# Editing a nanobody against an Actinomycetes response regulatory domain

A glycine in one of the target's β-strands is the most distinctive residue of this site: it has no side chain and offers a binder its backbone for hydrogen bonding. Around it lie nonpolar strand residues and helices bearing both charged and nonpolar side chains. The target is a response regulatory domain-containing protein from Actinomycetes, possibly a single domain of it, and the binder is a nanobody (VHH). All structures and binding effects described here are computed, not measured.

Target sequence: MTNVLVLGRERHLVDASIAIITENGFQAIGVTRDEEAFALLDTGQFAAVLVGSGVEFASRPPVKRHAAPHGTVVLEARRVPMQTVQEHVRDEIVPQLRQL

Starting nanobody: QVQLVETGGGLVQPGGSLRLSCTASGFTISTYSTNWVRQAPGKGLEWLSGIAGPINITYYADSVKGRFTISRDNAKNTLYLQMNSLQPDDTAVYFCAKNKGYGFSEGRVDISDFYWGQGTQVTVSS

Structure prediction before any mutation:
């Protein structure tokens, strides 16, 4: 089973993303704080981390540094006009997860 | 409705063991992060242990590491805490707590982040 970490700032958006990811056959956990994401990434048990569009630029290099030693793929959500978070995750993120 | 019901508390002598159970309803225990938290008399909430959602990663506070074991039985929708080598300062009300949504916590207790059970009393005394 492919494990996915979701890091975002708004709990409800993180939860909406995970609902779609889980519906598509993955296991996922969501966090809103960088320290929580680092602790989970450091276990080496995640194939991917989805970084929400609301995550600050300064937080992104440390996420990548914690993911890299374990081969965890960093996926960065984009704010796309005319798309909901659920549509973005379903249409653009899930297909990338299936290629892992 | 999310509900959590703790059982298995009681009086035990120092050095003894107890197994606490938390029967969940309104959600699937294998999908969400669940935790044990305790409150000793006159003290604040102390996070003890958790299971990280469907990934089954377990975490423990230093104060209980090596003595307590968290587990779950997905078929019974039940979370467990096996407590060994109990000492008087383990005396507390023990709570089962579900992270709201797909959240995760390690070592931090913000009351509003959880759905809570009613608690079960554990007393370690001669």

Numbering runs sequentially along each chain, with no antibody scheme, and every edit is in the binder. At the start, the binder's CDR2 loop rests Pro54, Ile55 and Ile57 on a surface that includes target Gln27, Ile29 and Phe46. In its CDR3 loop, Tyr102 pairs backbone to backbone with that glycine, target Gly30, while Phe104 meets nonpolar residues and Arg108 forms a salt bridge with target Glu36.

## Trial 1: p.Tyr102Phe

With p.Tyr102Phe in CDR3, the modelled interaction is essentially unchanged, so tyrosine stays. Phenylalanine keeps the backbone hydrogen bonds to target Asp15 and Gly30 and still lies against Asp15 and Ile18. Contact with target Ala19 goes, while binder Tyr59 gains a hydrogen bond to the backbone of target Ala39. The hydroxyl at position 102 appears to contribute little.

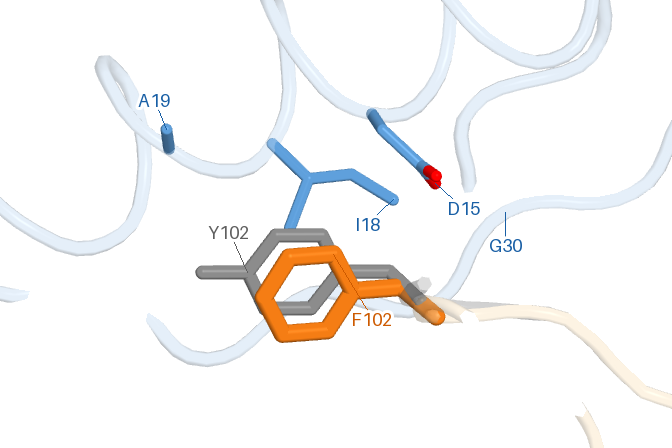
The p.Tyr102Phe edit, with the old side chain in gray, the new one in orange, and target Asp15, Ile18, Ala19 and Gly30 in blue. Here and below, any dashes link polar atoms that lie close in one sampled model; some don't hold up in repeat predictions, and the text doesn't count them.

## Trial 2: p.Tyr59Trp

The CDR2 edit p.Tyr59Trp comes out level in the prediction and is not kept. Tyrosine only grazes target Ala39, Leu40 and Thr43, whereas the larger tryptophan settles against Leu40. That added nonpolar contact is apparently too little to make a difference.

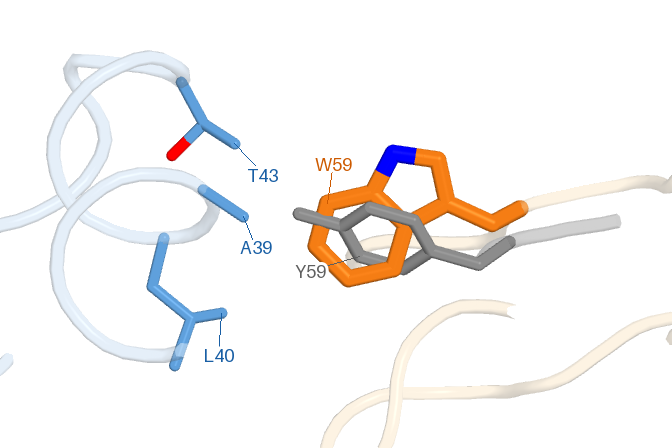
The p.Tyr59Trp edit beside target Ala39, Leu40 and Thr43.

## Trial 3: p.Tyr102Arg

The modelled interaction gets weaker with p.Tyr102Arg, and the starting design stands. Arginine retains the contact with target Ile18 and the backbone pairing with Gly30, but gives up the hydrogen bond to Asp15 and the packing against Asp15 and Ala19. No salt bridge forms despite the nearby acid. A flat ring probably covers this helix surface better than a flexible, charged chain.

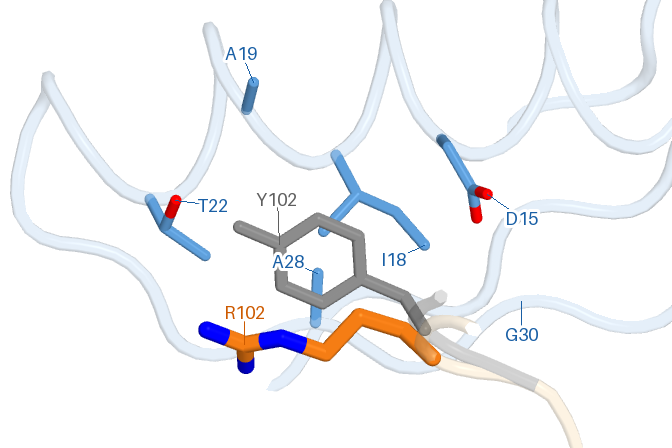
The p.Tyr102Arg edit among target residues including Asp15, Ile18, Ala19 and Gly30.

## Trial 4: p.Phe104Glu

In CDR3, p.Phe104Glu comes out far behind in the prediction and is dropped. Phenylalanine sits on a hydrophobic patch made of target Ile29, Val31 and Leu40. The glutamate variant cannot be placed reliably on the target, so its contacts are unknown. A likely cause is the cost of stripping water from a carboxylate on a nonpolar surface.

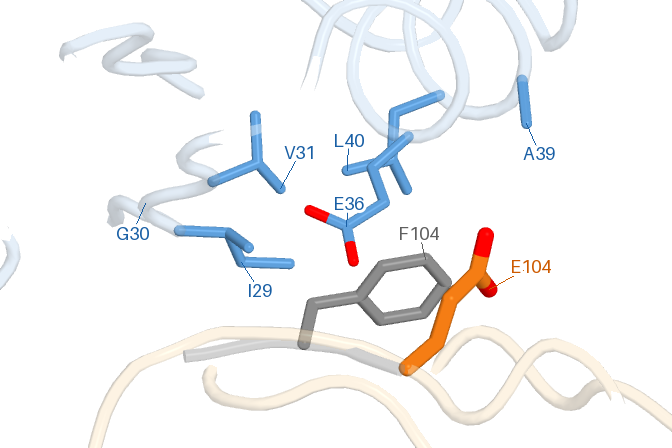
The p.Phe104Glu variant overlaid on the earlier design's pose, near target Ile29, Val31, Glu36 and Leu40.

## Trial 5: p.Gly103Pro

Under p.Gly103Pro, the modelled interaction gets much weaker, and glycine is retained. This CDR3 glycine lies just within reach of target Arg11, Asp15 and Gly30; with proline, no dependable binding arrangement emerges. Proline restricts backbone angles and lacks an amide hydrogen, either of which could upset a segment that pairs with the target's strand.

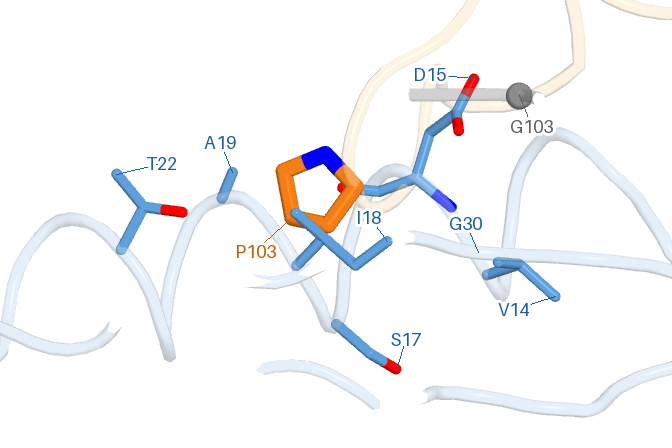
The p.Gly103Pro variant superimposed on the earlier design's pose, near target Val14, Asp15, Ile18 and Gly30.

## Trial 6: p.Glu106Phe

The CDR3 edit p.Glu106Phe comes out ahead in the prediction, giving a new best design so far. Glutamate hardly reaches target Ala39, while phenylalanine lies against target Glu36. Binder Tyr59 gains a hydrogen bond to the backbone of target Ala39, and binder Phe104 gains a backbone pairing with target Gly30 while leaving Val31 and Leu40.

A ring can cover the methylene groups of a glutamate, and the edit also removes a negative charge near an acidic helix. Either effect, or the new hydrogen bonds, could account for the gain.

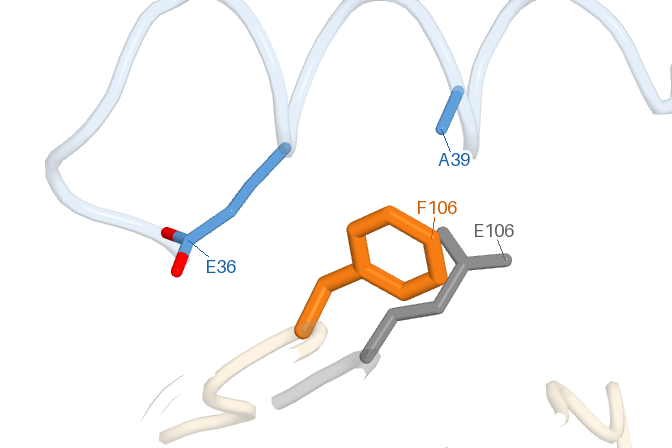
The p.Glu106Phe edit next to target Glu36 and Ala39.

## Trial 7: p.Gly101Tyr

Added to the Phe106 design, p.Gly101Tyr leaves the modelled interaction about the same and is set aside. This CDR3 glycine only brushes target Asp15. Tyrosine reaches target Arg11, but binder Tyr102 loses its contact with target Ala19 and its backbone pairing with Gly30. The gain and the losses may cancel.

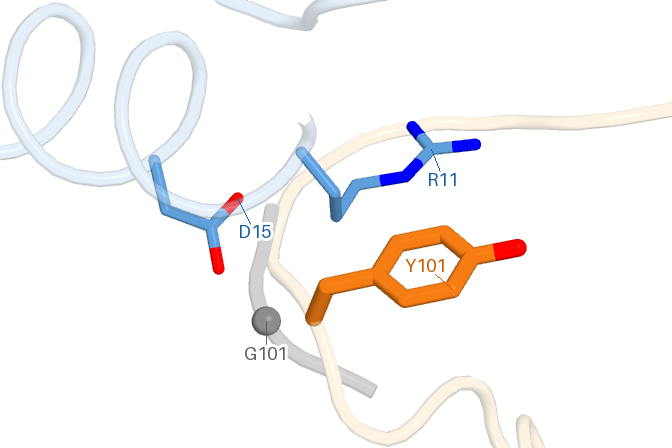
The p.Gly101Tyr edit with target Arg11 and Asp15.

## Trial 8: p.Gly101Lys

At the same position, p.Gly101Lys comes out far behind the best design so far in the prediction and is discarded. Lysine presses against target Asp15 without forming a salt bridge, and binder Tyr102 loses its backbone hydrogen bond to that aspartate. Binder Arg108 regains a salt bridge with target Glu36, which evidently does not compensate. Disturbing the bond to target Asp15 may be the main cost.

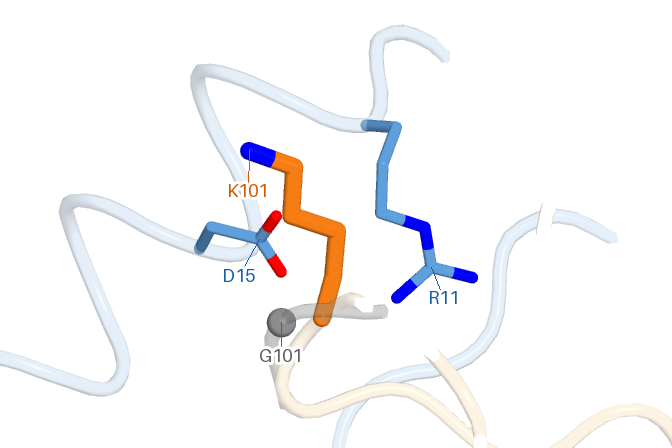
The p.Gly101Lys edit alongside target Arg11 and Asp15.

## Trial 9: p.Phe104Arg

With p.Phe104Arg, the modelled interaction gets far weaker, so phenylalanine remains. In the best design so far, binder Phe104 pairs its backbone with target Gly30, whereas the arginine variant has no trustworthy placement. Both charges have now fared badly here, suggesting that the nonpolar surroundings disfavor charge of either sign.

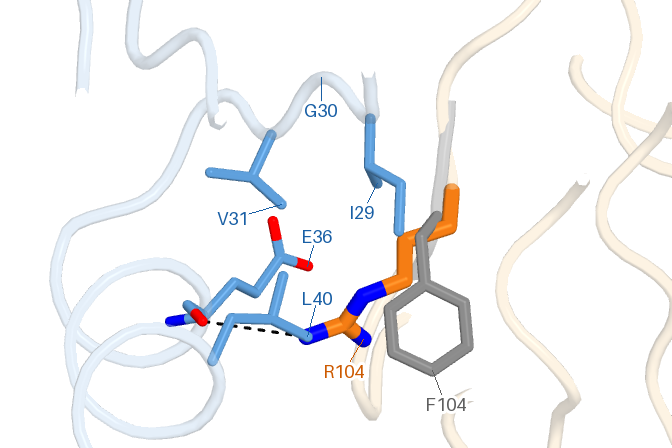
The p.Phe104Arg edit with target Ile29, Gly30, Val31, Glu36 and Leu40.

## Trial 10: p.Gly101Leu

The prediction puts p.Gly101Leu behind, and glycine stays. Leucine contacts target Arg11 and Asp15, and binder Ala52 meets target Ile29. However, the hydrogen bonds from binder Tyr59 to target Ala39 and from binder Tyr102 to target Gly30 disappear. Every side chain tried at position 101 costs its neighbor a backbone bond, hinting that glycine helps the loop fit. The contacts do not fully explain why only tyrosine breaks even.

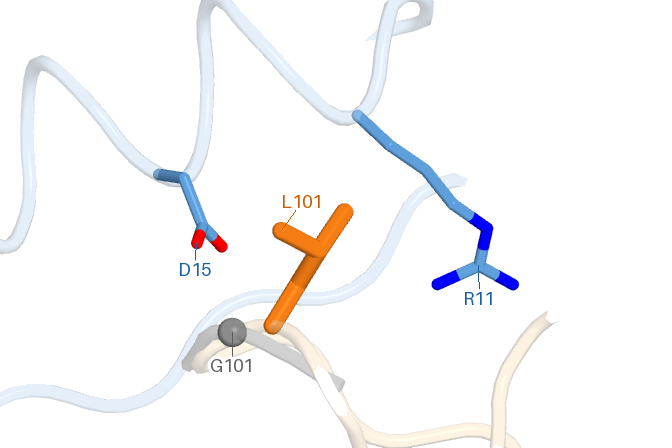
The p.Gly101Leu edit near target Arg11 and Asp15.

## Trial 11: p.Ile55Asn

In CDR2, p.Ile55Asn makes the modelled interaction much weaker and is not carried forward. Isoleucine nestles among target Asn3, Ile29 and Phe46. Asparagine hydrogen-bonds to target Asn3 and still touches Ile29, but loses Phe46; elsewhere, binder Phe104 regains target Leu40. The new hydrogen bond seems a poor exchange for hydrophobic packing, probably because an amide already bonds well with water.

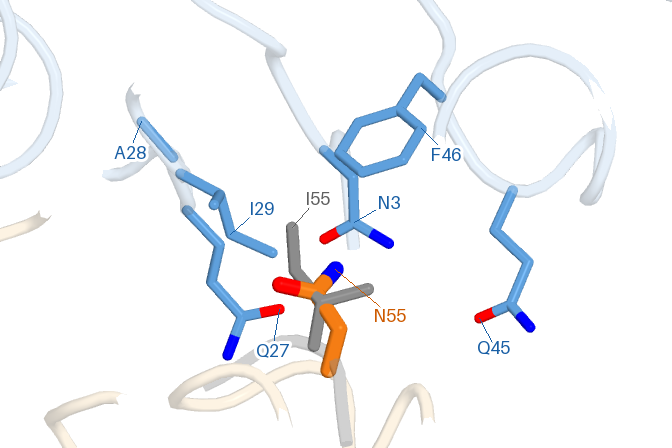
The p.Ile55Asn edit among target residues including Asn3, Ile29 and Phe46.

## Trial 12: p.Phe104Gln

The edit p.Phe104Gln comes out behind in the prediction and is left out. Glutamine preserves the backbone pairing with target Gly30, and binder Phe106 picks up target Leu40, so lost contacts offer no clear explanation. A neutral polar group costs less here than either charged one did, consistent with a position that prefers a hydrophobic side chain.

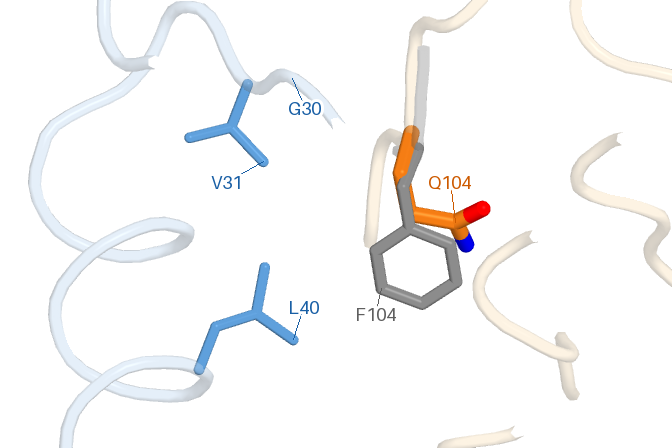
The p.Phe104Gln edit beside target Gly30, Val31 and Leu40.

## Trial 13: p.Gly103Gln

With p.Gly103Gln, the modelled interaction gets stronger, and the edit joins Phe106 in the best design so far. Where glycine made only glancing contact, glutamine lies along target Arg11 and hydrogen-bonds to Asp15. Binder Ile55 also gains contact with target Ala28. There appears to be space to fill here, so proline's earlier penalty probably reflects its backbone geometry.

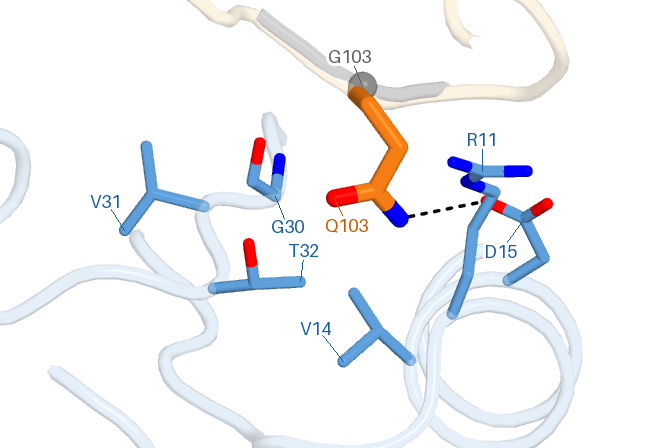
The p.Gly103Gln edit with target residues including Arg11, Val14, Asp15 and Thr32.

## Trial 14: p.Ala52Tyr

The CDR2 edit p.Ala52Tyr comes out far behind in the prediction, so alanine is kept. Alanine scarcely meets target Ile29, whereas tyrosine contacts both Ile29 and Leu40. These added contacts do not explain the result. The large ring may crowd the interface or bury its hydroxyl without a partner.

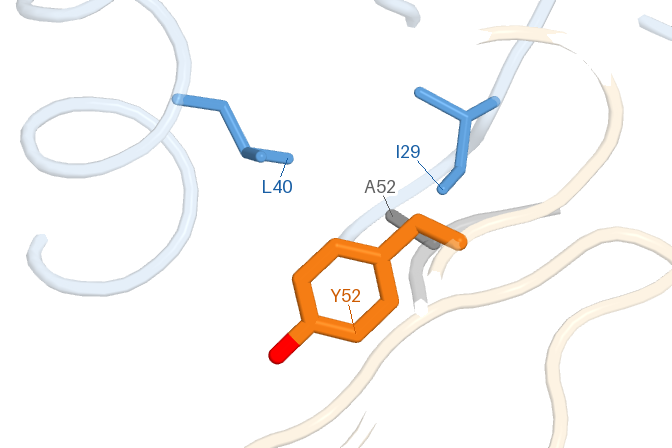
The p.Ala52Tyr edit next to target Ile29 and Leu40.

## Trial 15: p.Gln103Ile

The prediction puts p.Gln103Ile ahead, and isoleucine replaces glutamine in the best design so far. The hydrogen bond to target Asp15 goes, but isoleucine keeps the contact with target Arg11 and adds Val14, Gly30 and Thr32. A compact, branched hydrocarbon seems to fill this space better than a long polar chain. As at binder position 55, nonpolar fit appears to be worth more than a side-chain hydrogen bond.

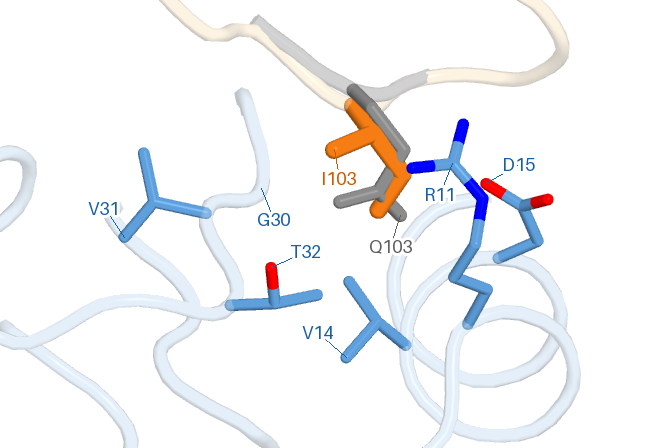
The p.Gln103Ile edit among target Arg11, Val14, Asp15, Gly30, Val31 and Thr32.

## Trial 16: p.Tyr102Val

Under p.Tyr102Val, the modelled interaction gets much weaker, and tyrosine remains. Valine touches only target Ile18, losing the packing against Asp15 and Ala19 and the backbone hydrogen bonds to Asp15 and Gly30. Target Ile29 gains contact with binder Pro54 but loses binder Phe104. Since phenylalanine is tolerated here and arginine and valine are not, an aromatic ring probably helps hold the backbone in position.

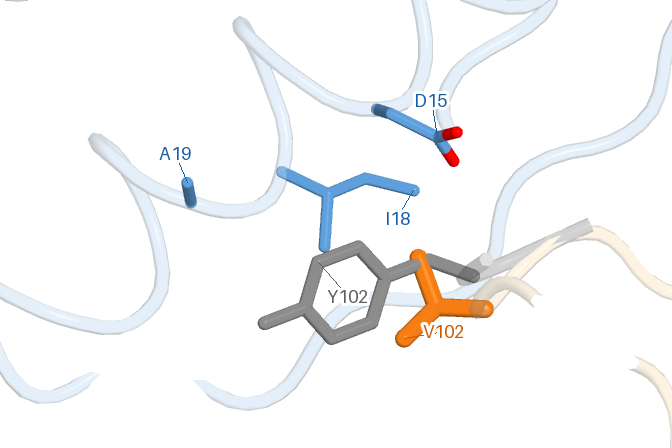
The p.Tyr102Val edit beside target Asp15, Ile18 and Ala19.

## Trial 17: p.Pro54His

In CDR2, p.Pro54His comes out about even in the prediction and is not adopted. Proline rests on target Gln27; histidine keeps that contact, adds Ala28 and Ile29, and hydrogen-bonds to Asn3. Meanwhile, binder Ile55 loses target Asn3 and Ile29, and binder Ile57 loses target Leu40. Histidine seems mainly to take over contacts from a neighbor.

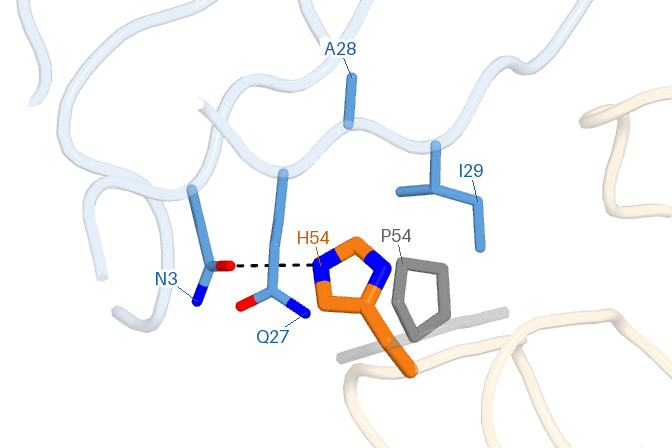
The p.Pro54His edit with target Asn3, Gln27, Ala28 and Ile29.

## Trial 18: p.Ile57Gln

The modelled interaction gets far weaker with p.Ile57Gln, and the edit is dropped. This CDR2 isoleucine fits against target Leu40, Thr43, Gln45 and Phe46, where a helix runs into a loop. The glutamine variant yields no reliable complex to inspect. A polar amide is presumably ill suited to this largely nonpolar surface.

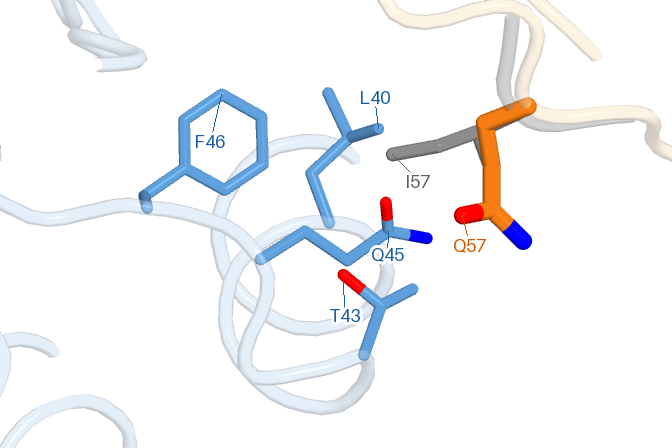
The p.Ile57Gln variant overlaid on the earlier design's pose, with target Leu40, Thr43, Gln45 and Phe46.

## Trial 19: p.Asp113Gln

The CDR3 edit p.Asp113Gln leaves the modelled interaction much as it was, so aspartate stays. Its salt bridge with target Arg11 gives way to a hydrogen bond and packing against the same arginine. A neutral polar partner appears to serve about as well as a charged one.

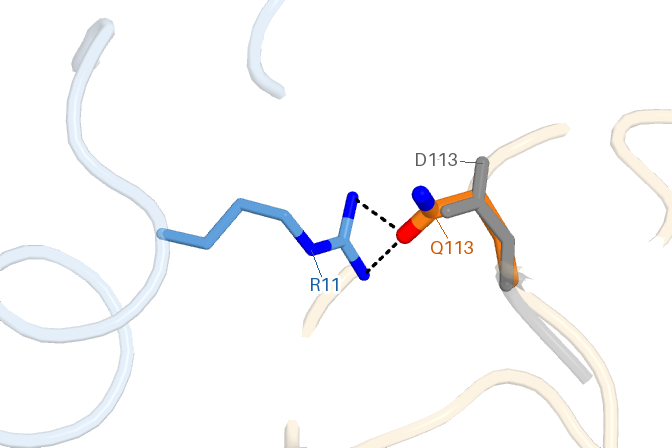
The p.Asp113Gln edit next to target Arg11.

## The final design

The best design overall comes from trial 15 and carries p.Gly103Ile and p.Glu106Phe relative to the start. It comes out far ahead of the starting nanobody in the prediction, and its interface is modelled with confidence.

Final nanobody: QVQLVETGGGLVQPGGSLRLSCTASGFTISTYSTNWVRQAPGKGLEWLSGIAGPINITYYADSVKGRFTISRDNAKNTLYLQMNSLQPDDTAVYFCAKNKGYIFSFGRVDISDFYWGQGTQVTVSS

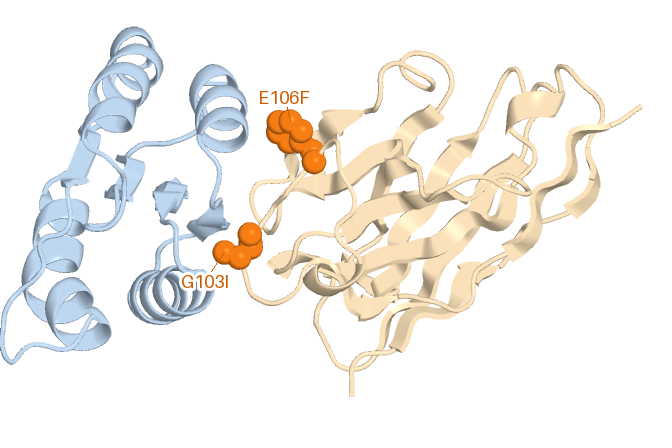
The whole final complex, with the target in pale blue, the binder in pale orange and the side chains that differ from the start as orange spheres.

## What this target wants from a binder

The predictions favor a CDR3 that pairs its backbone with target Gly30 through binder positions 102 and 104 and surrounds those bonds with largely nonpolar side chains. That means an aromatic ring at 102 against target Asp15 and Ile18, isoleucine at 103 against target Arg11, Val14 and Thr32, and phenylalanine at 104 over target Ile29. At binder position 106, phenylalanine is preferred to glutamate; in the final model it covers target Glu36 and Ala39, with backbone hydrogen bonding to Arg33 and Glu36.

In CDR2, the predictions favor isoleucines at 55 and 57, which together cover target Ile29, Leu40 and Phe46. Binder positions 54, 59 and 113 each accept the one alternative tried, without a predicted gain. Alanine at 52 and glycine at 101 are best left small, although tyrosine is tolerated at 101.

The computed results argue against polar residues at binder positions 55 and 57, polar or charged ones at 104, loss of the ring at 102, proline at 103, lysine or leucine at 101, and a bulky ring at 52. The predicted gains come from filling lightly used positions in CDR3 while preserving the backbone pairing with the target's strand.